Editing a minibinder against a class I SAM-dependent methyltransferase

The target, a class I SAM-dependent methyltransferase from Alphaproteobacteria: MSPAKPASLFDGSDEMFRREASRSRVYGEYGMGASSRWVLSNTDALVLAVDTSEEWVLSVRSAFADEPRLRAQWVDVGPVGEWGRPVSMAKRDAFPSYLSSIWDHAEQPDLVLVDGRFRVASFLTSLLRAKPGTRIIFDDYMNRPHYHVADEVLPSIEHCGRQALFVVPEWIDRPVIDRLRDRFIFVID

The starting binder, 66 residues long: MKTEREKLLEEYREQLEELVAEYNKAYDKGYDDNTDPESKEFNKWLAEQLLLVIQYYEKAIEKLEQ

Predicted starting complex, target first:
Amino acid sequence: MSPAKPASLFDGSDEMFRREASRSRVYGEYGMGASSRWVLSNTDALVLAVDTSEEWVLSVRSAFADEPRLRAQWVDVGPVGEWGRPVSMAKRDAFPSYLSSIWDHAEQPDLVLVDGRFRVASFLTSLLRAKPGTRIIFDDYMNRPHYHVADEVLPSIEHCGRQALFVVPEWIDRPVIDRLRDRFIFVID
Amino acid sequence: MKTEREKLLEEYREQLEELVAEYNKAYDKGYDDNTDPESKEFNKWLAEQLLLVIQYYEKAIEKLEQ
């Protein structure tokens, strides 16, 4: 008899995420929460994480206070509302710091989860910064059509629930990706 | 019983309707002389970004309606 199915980490299925995270040595994360906790508890990966919500950063840090594998950064984008959404553009100059945060380490992610604010820009930044072979999981890709702008520069290779998996190729069209990121840098959702 | 395609199309249409409502609200605030300058700037920016997102929803719906 199979054990009862554990609660999913994401709306839809988390099977692809759990598989890929279990193979990761350096896990990059835009948007902290249940996924952060799962990776810290179920893998040996170094976790490089960023969130616009100070509360969510502090919550995960508090739960894992003595954990050297956790490197979480809060990026202050000004006052935030539900789900860490900025409610003012006064600190929009900080948005690039959010995008670069998980990449500003000596260790570079081999898996990135895109699950915070600014997801299109986060995905495109990851394409520009990652080594070939890096895996990217884009949460809510399947149910949010504007995320399909990613298909203009790199097709996904697998879908699971609401998530899509991408693998960074040897060659990408950097000028096109850079222009798309500039176009989407302030798309909050 | 609805197919998966029909369920997705219905979801996109509902989301588009909400996006258009949010766009109209942001547009009205961005061009309302009674709104403070910082809030006007934010709402103009928000309206511009919502319009971009709406275009992707419209394209996705059109594709599913074929």

The site combines helix and loop. Along the binder's second helix, E38 hydrogen bonds to target S88, E41 forms a salt bridge with target R92, F42 lies against the target's V87, S88 and M89 loop, and W45 meets target M89 and F186. Further along, Q49, L52, V53 and Y56 cover target V187, R183, F184, H146 and V149, while Y57 and A60 rest on target P145. From the first helix, Y12 reaches target M142, N143 and P145.

Every structure and binding effect here is computed, not measured. Each step edits the best design so far, called the parent.

Q: If L46R, in the second helix, were adopted, would it be worth keeping for binding?

A: Not especially; predicted binding barely changes. L46 has no lasting contact with the target, whereas arginine forms a salt bridge with target D189. An exposed charge pair may do little more than repay the cost of shedding water. The starting design remains the parent.

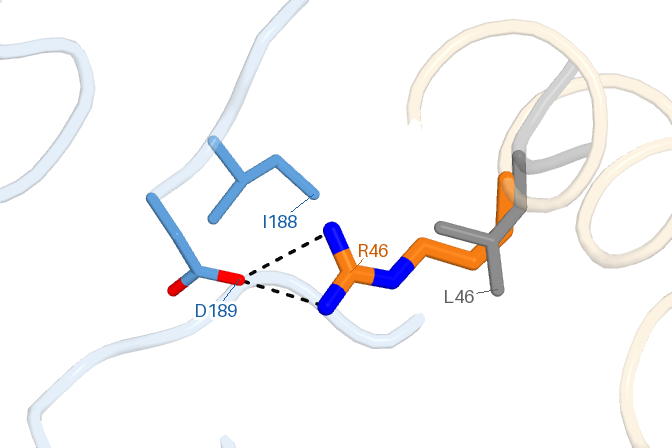
L46R beside target I188 and D189, with the old side chain gray, the new one orange and target residues blue. Here and below, any dashes link polar atoms that lie close in one sampled model; the text counts only contacts that most of the models share.

Q: How would you characterise the impact of A60V, late in the second helix, on the bound state?

A: The modelled bound state is essentially as stable as before. Alanine and valine both rest on target P145, so the extra bulk finds no new partner, and elsewhere F42 loses contact with target M89. The edit is set aside.

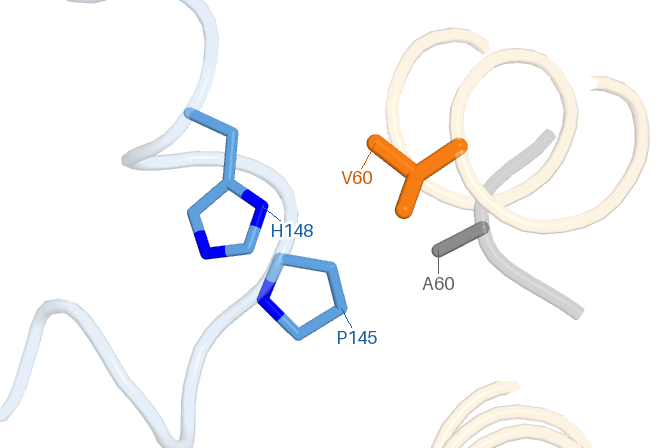
A60V beside target P145 and H148.

Q: Up, down, or flat: binding after E41D, W45I and A60G, all in the second helix?

A: Up, by prediction. The shorter D41 keeps the salt bridge to target R92, and I45 covers target M89 and F186 as tryptophan does. G60 only grazes target P145, while E11 in the first helix gains a hydrogen bond to target N143. Smaller side chains may let the binder settle more comfortably, though no single edit can claim the gain. All three enter the parent.

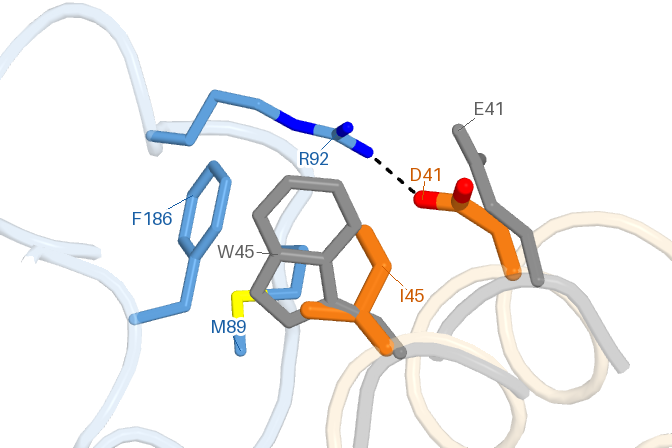
W45I and E41D beside target M89, R92 and F186.

Q: Would I45N, Y56S and Y57R be worth keeping?

A: No, predicted binding declines sharply. In the parent, I45 sits on target M89 and F186, and Y57 on target P145. Y56 lies against target H146, V149 and F184 and hydrogen bonds to target E152. The variant cannot be placed reliably, so its contacts are unknown. Making three packing residues more polar plausibly strips away too much hydrophobic surface. The parent stands.

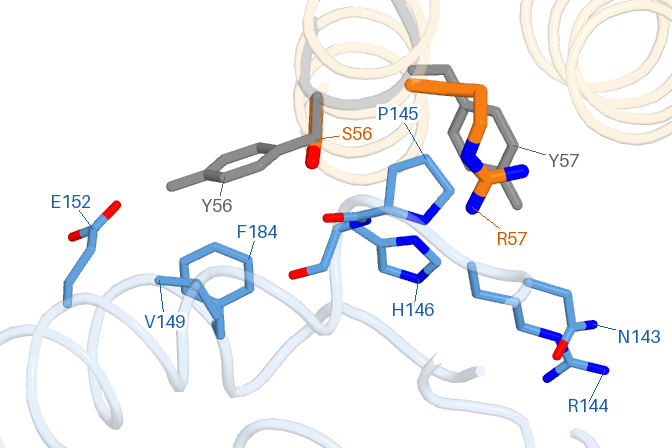
Y56S and Y57R laid onto the parent's pose, near target P145, H146, V149, E152 and F184.

Q: What do Y12F, I45W and L52Q do to the bound state?

A: It is predicted to be strongly destabilised. F12 still meets target N143 and P145 but, lacking a hydroxyl, loses the hydrogen bond to the backbone of target M142. Q52 only brushes target R183 and F184, where leucine packs. W45 adds contact with target I188, yet D41, Q49 and Y56 part from target R92, V187 and V149 respectively. The damage may have several sources, and none of the edits is kept.

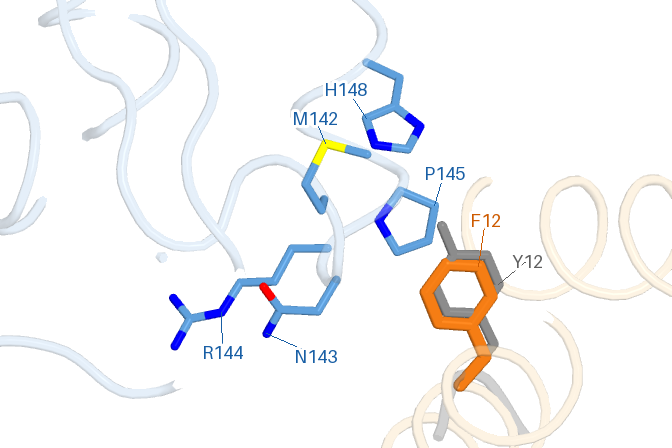
Y12F beside target M142, N143 and P145.

Q: Up, down, or flat: binding after Y12F and I45W, now with A47S?

A: Down in the prediction, and the parent stays. Position 47 makes no lasting target contact either way. Again W45 reaches target I188, while the hydrogen bond to target M142 and the salt bridge to target R92 disappear. The fall is smaller than in the previous step, which suggests that keeping leucine at 52 helps.

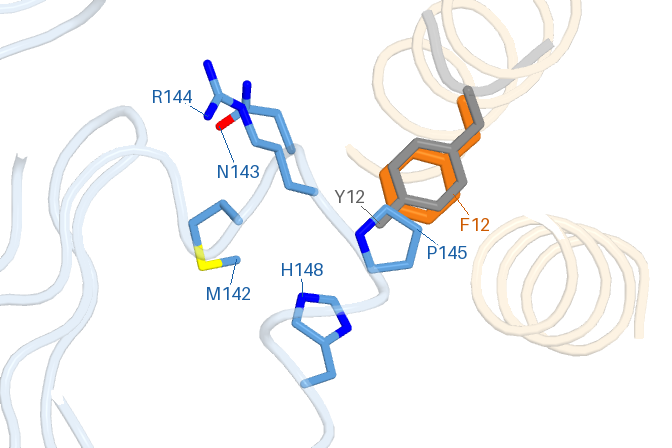
Y12F with target M142, N143, R144, P145 and H148.

Q: If Q15L, F42Q and L46M were adopted, would binding benefit?

A: No, it is expected to decline greatly. In the parent, Q15 only skims target N143 and R144, and L46 has no regular partner, but F42 lies across target V87, S88 and M89. No trustworthy pose emerges for the variant. Trading that aromatic ring for a polar amide is the likeliest cause, although the edit is not tested alone. All three are dropped.

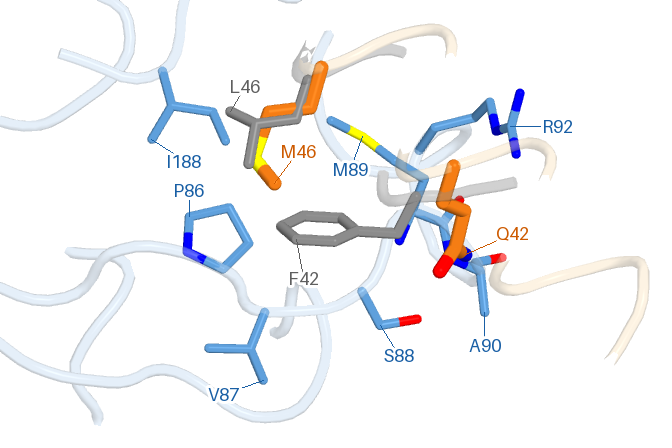
F42Q and L46M laid onto the parent's pose, near target V87, S88, M89 and I188.

Q: How would you characterise the impact of Q49A, midway along the second helix?

A: The computed bound state is stabilised. Glutamine and alanine both touch target F186 and V187, so the contacts alone do not explain it. A methyl group may suit this hydrophobic patch better than a flexible amide that must give up water. A49 joins the parent.

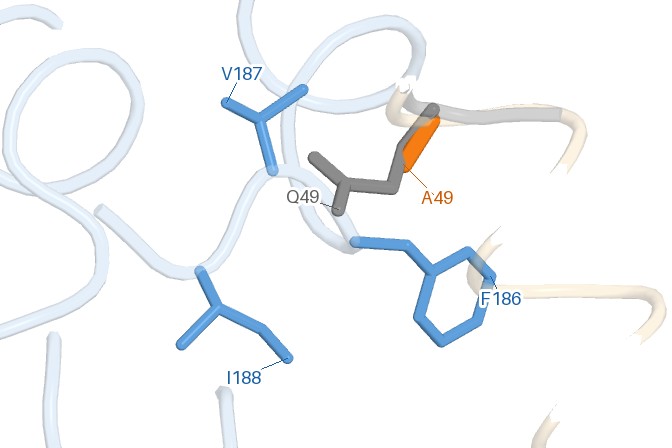
Q49A beside target F186, V187 and I188.

Q: Up, down, or flat: binding after N24H, in the first helix?

A: Flat, as modelled. Neither asparagine nor histidine engages the target consistently, which probably leaves the interface indifferent to the choice. The parent keeps N24.

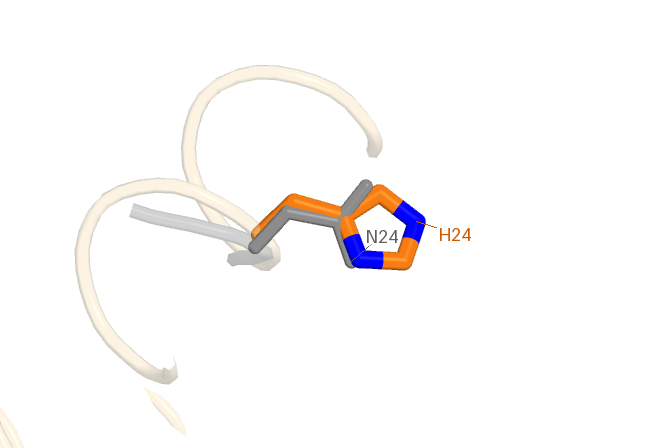
N24H, with no target residue near enough to be drawn.

Q: Would L46V, V53L and Y56D be worth adopting?

A: No, predicted binding falls steeply. L46 has no target contact to lose, but V53 fits against target H146 and V187, and Y56 supplies both packing and a hydrogen bond to target E152. Aspartate removes the ring and could put a negative charge near that glutamate. This remains an inference, since the variant has no dependable pose. The parent is unchanged.

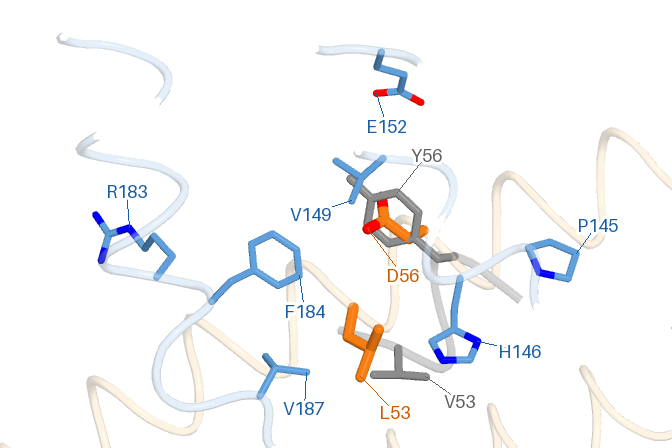
Y56D and V53L laid onto the parent's pose, near target H146, V149, E152, F184 and V187.

Q: How does the bound state respond to K25Y, D41E and I45W?

A: It is destabilised in the prediction. Position 25 has no stable target contact before or after. E41 keeps the bridge to target R92 and W45 still covers target M89 and F186, but A49 loses touch with target F186. Two of these edits restore starting residues, suggesting that the smaller pair, D41 and I45, fits better. The parent retains that pair and K25.

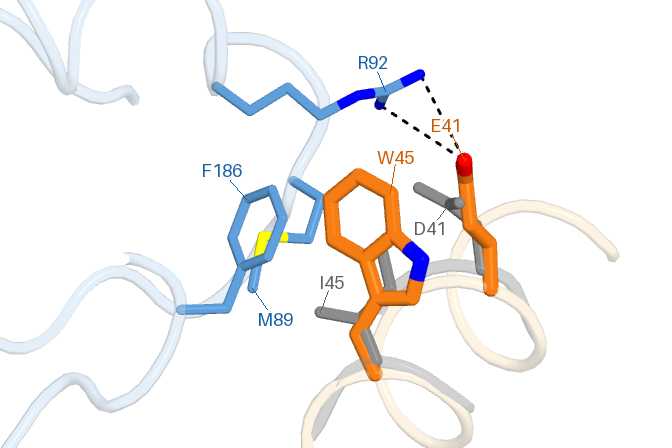
I45W and D41E beside target M89, R92 and F186.

Q: Up, down, or flat: binding after K7L, L16Y and L46R?

A: Up, as computed, and all three are carried forward. Positions 7 and 16, in the first helix, make no sustained target contact before or after, and R46 now only grazes target I188 and D189. The contacts do not account for the gain. L46R alone makes little difference in the starting design, so it cannot simply be credited here.

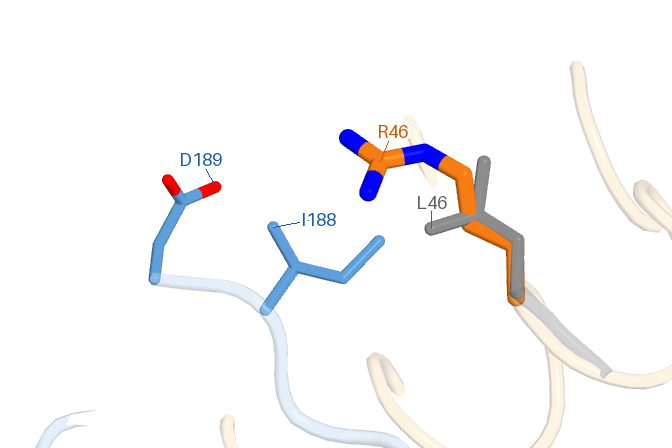
L46R beside target I188 and D189.

Q: If L8H, F42T and I45F were adopted, would they be worth keeping?

A: No, predicted binding declines. L8 packs against target N143, which histidine merely brushes. T42 keeps target M89 and adds target A90 but gives up target V87 and S88. F45 holds target F186 while exchanging target M89 for R92. Target R85 gains a salt bridge with binder E22 but also comes near the like charge of binder R46. Poorer coverage of the loop may outweigh the new contacts, and the parent stays.

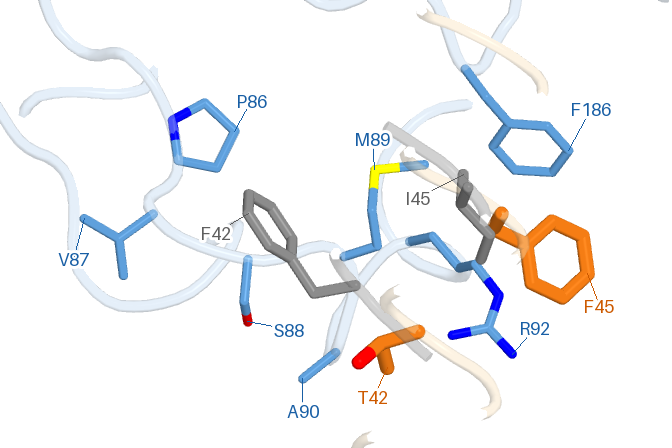
F42T and I45F beside target V87, S88, M89, A90, R92 and F186.

Q: How would you characterise the impact of Y12F, D41E and L52A on the bound state?

A: The modelled bound state is greatly destabilised. E41 preserves the bridge to target R92, but F12 again lacks the hydrogen bond to target M142. Where leucine covers target R183 and F184, A52 only skims the arginine. Both variants that pair Y12F with a replacement of L52 fall further than the one that keeps it, which hints that the leucine's packing matters. The parent takes none of these edits.

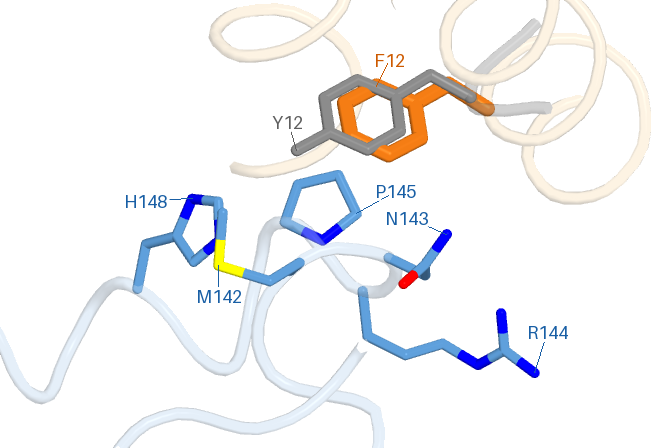
Y12F near target M142, N143 and P145.

Q: Up, down, or flat: binding after V53A?

A: Far down, by prediction. Valine touches both target H146 and V187, whereas alanine reaches only the histidine, and the binder shifts. F42 leaves target V87 and S88 for target R92 and F186, R46 meets target M89, and D41 loses its bridge to target R92. Since this edit stands alone, valine's branched side chain appears to help seat the whole helix. V53 stays.

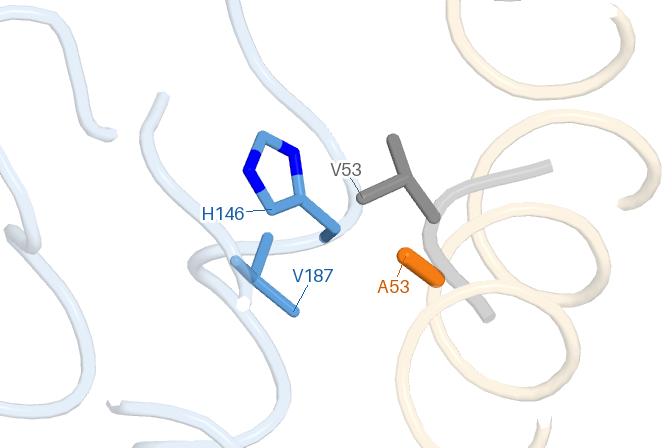
V53A beside target H146 and V187.

Q: If E11M, I45M and G60E were adopted, would they be worth keeping?

A: No, computed binding drops heavily. M11 still rests on target N143 but loses glutamate's hydrogen bond to it and the salt bridge to target R162, and L8 also parts from target N143. M45 keeps target M89 and F186 and adds target R92. E60 sits more fully on target P145 than glycine does and hydrogen bonds to target H148. These additions apparently cannot offset the first helix's losses, though any of the three edits could contribute. The parent stands.

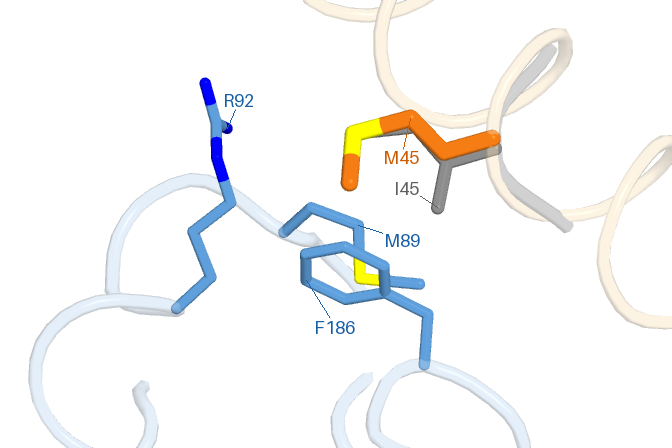
I45M beside target M89, R92 and F186.

The best design overall carries K7L, L16Y, E41D, W45I, L46R, Q49A and A60G. It is predicted to bind far better than the start, with a confidently modelled interface.

Its sequence: MKTERELLLEEYREQYEELVAEYNKAYDKGYDDNTDPESKDFNKIRAEALLLVIQYYEKGIEKLEQ

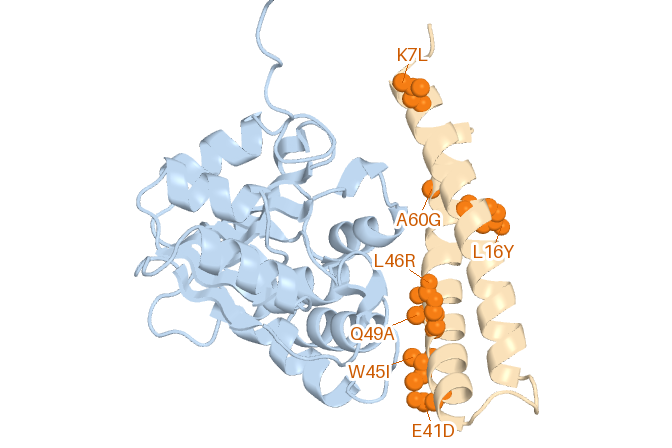
The whole final complex, with the target pale blue, the binder pale orange and side chains that differ from the start as orange spheres.

The predictions favour a closely fitted hydrophobic stripe along the binder's second helix. It runs from an aromatic F42 on the target's V87 to M89 loop, through a compact I45 on target M89 and F186 and a small A49 on target F186 and V187, to L52 on target R183 and F184 and V53 on target H146 and V187. Y56 then adds a ring and a hydrogen bond to target E152, and Y57 covers target P145. Single edits support A49 and V53 directly; the other preferences are inferred from combined edits.

Around that stripe, the favoured designs keep an acid at 41 for target R92, a glutamate at 11 for target N143 and R162, a leucine at 8 against target N143, and a tyrosine at 12 for the backbone of target M142. The predictions argue against making the stripe polar, putting a bulky ring at 45, shrinking 52 or 53, or giving up the first helix's hydrogen bonds.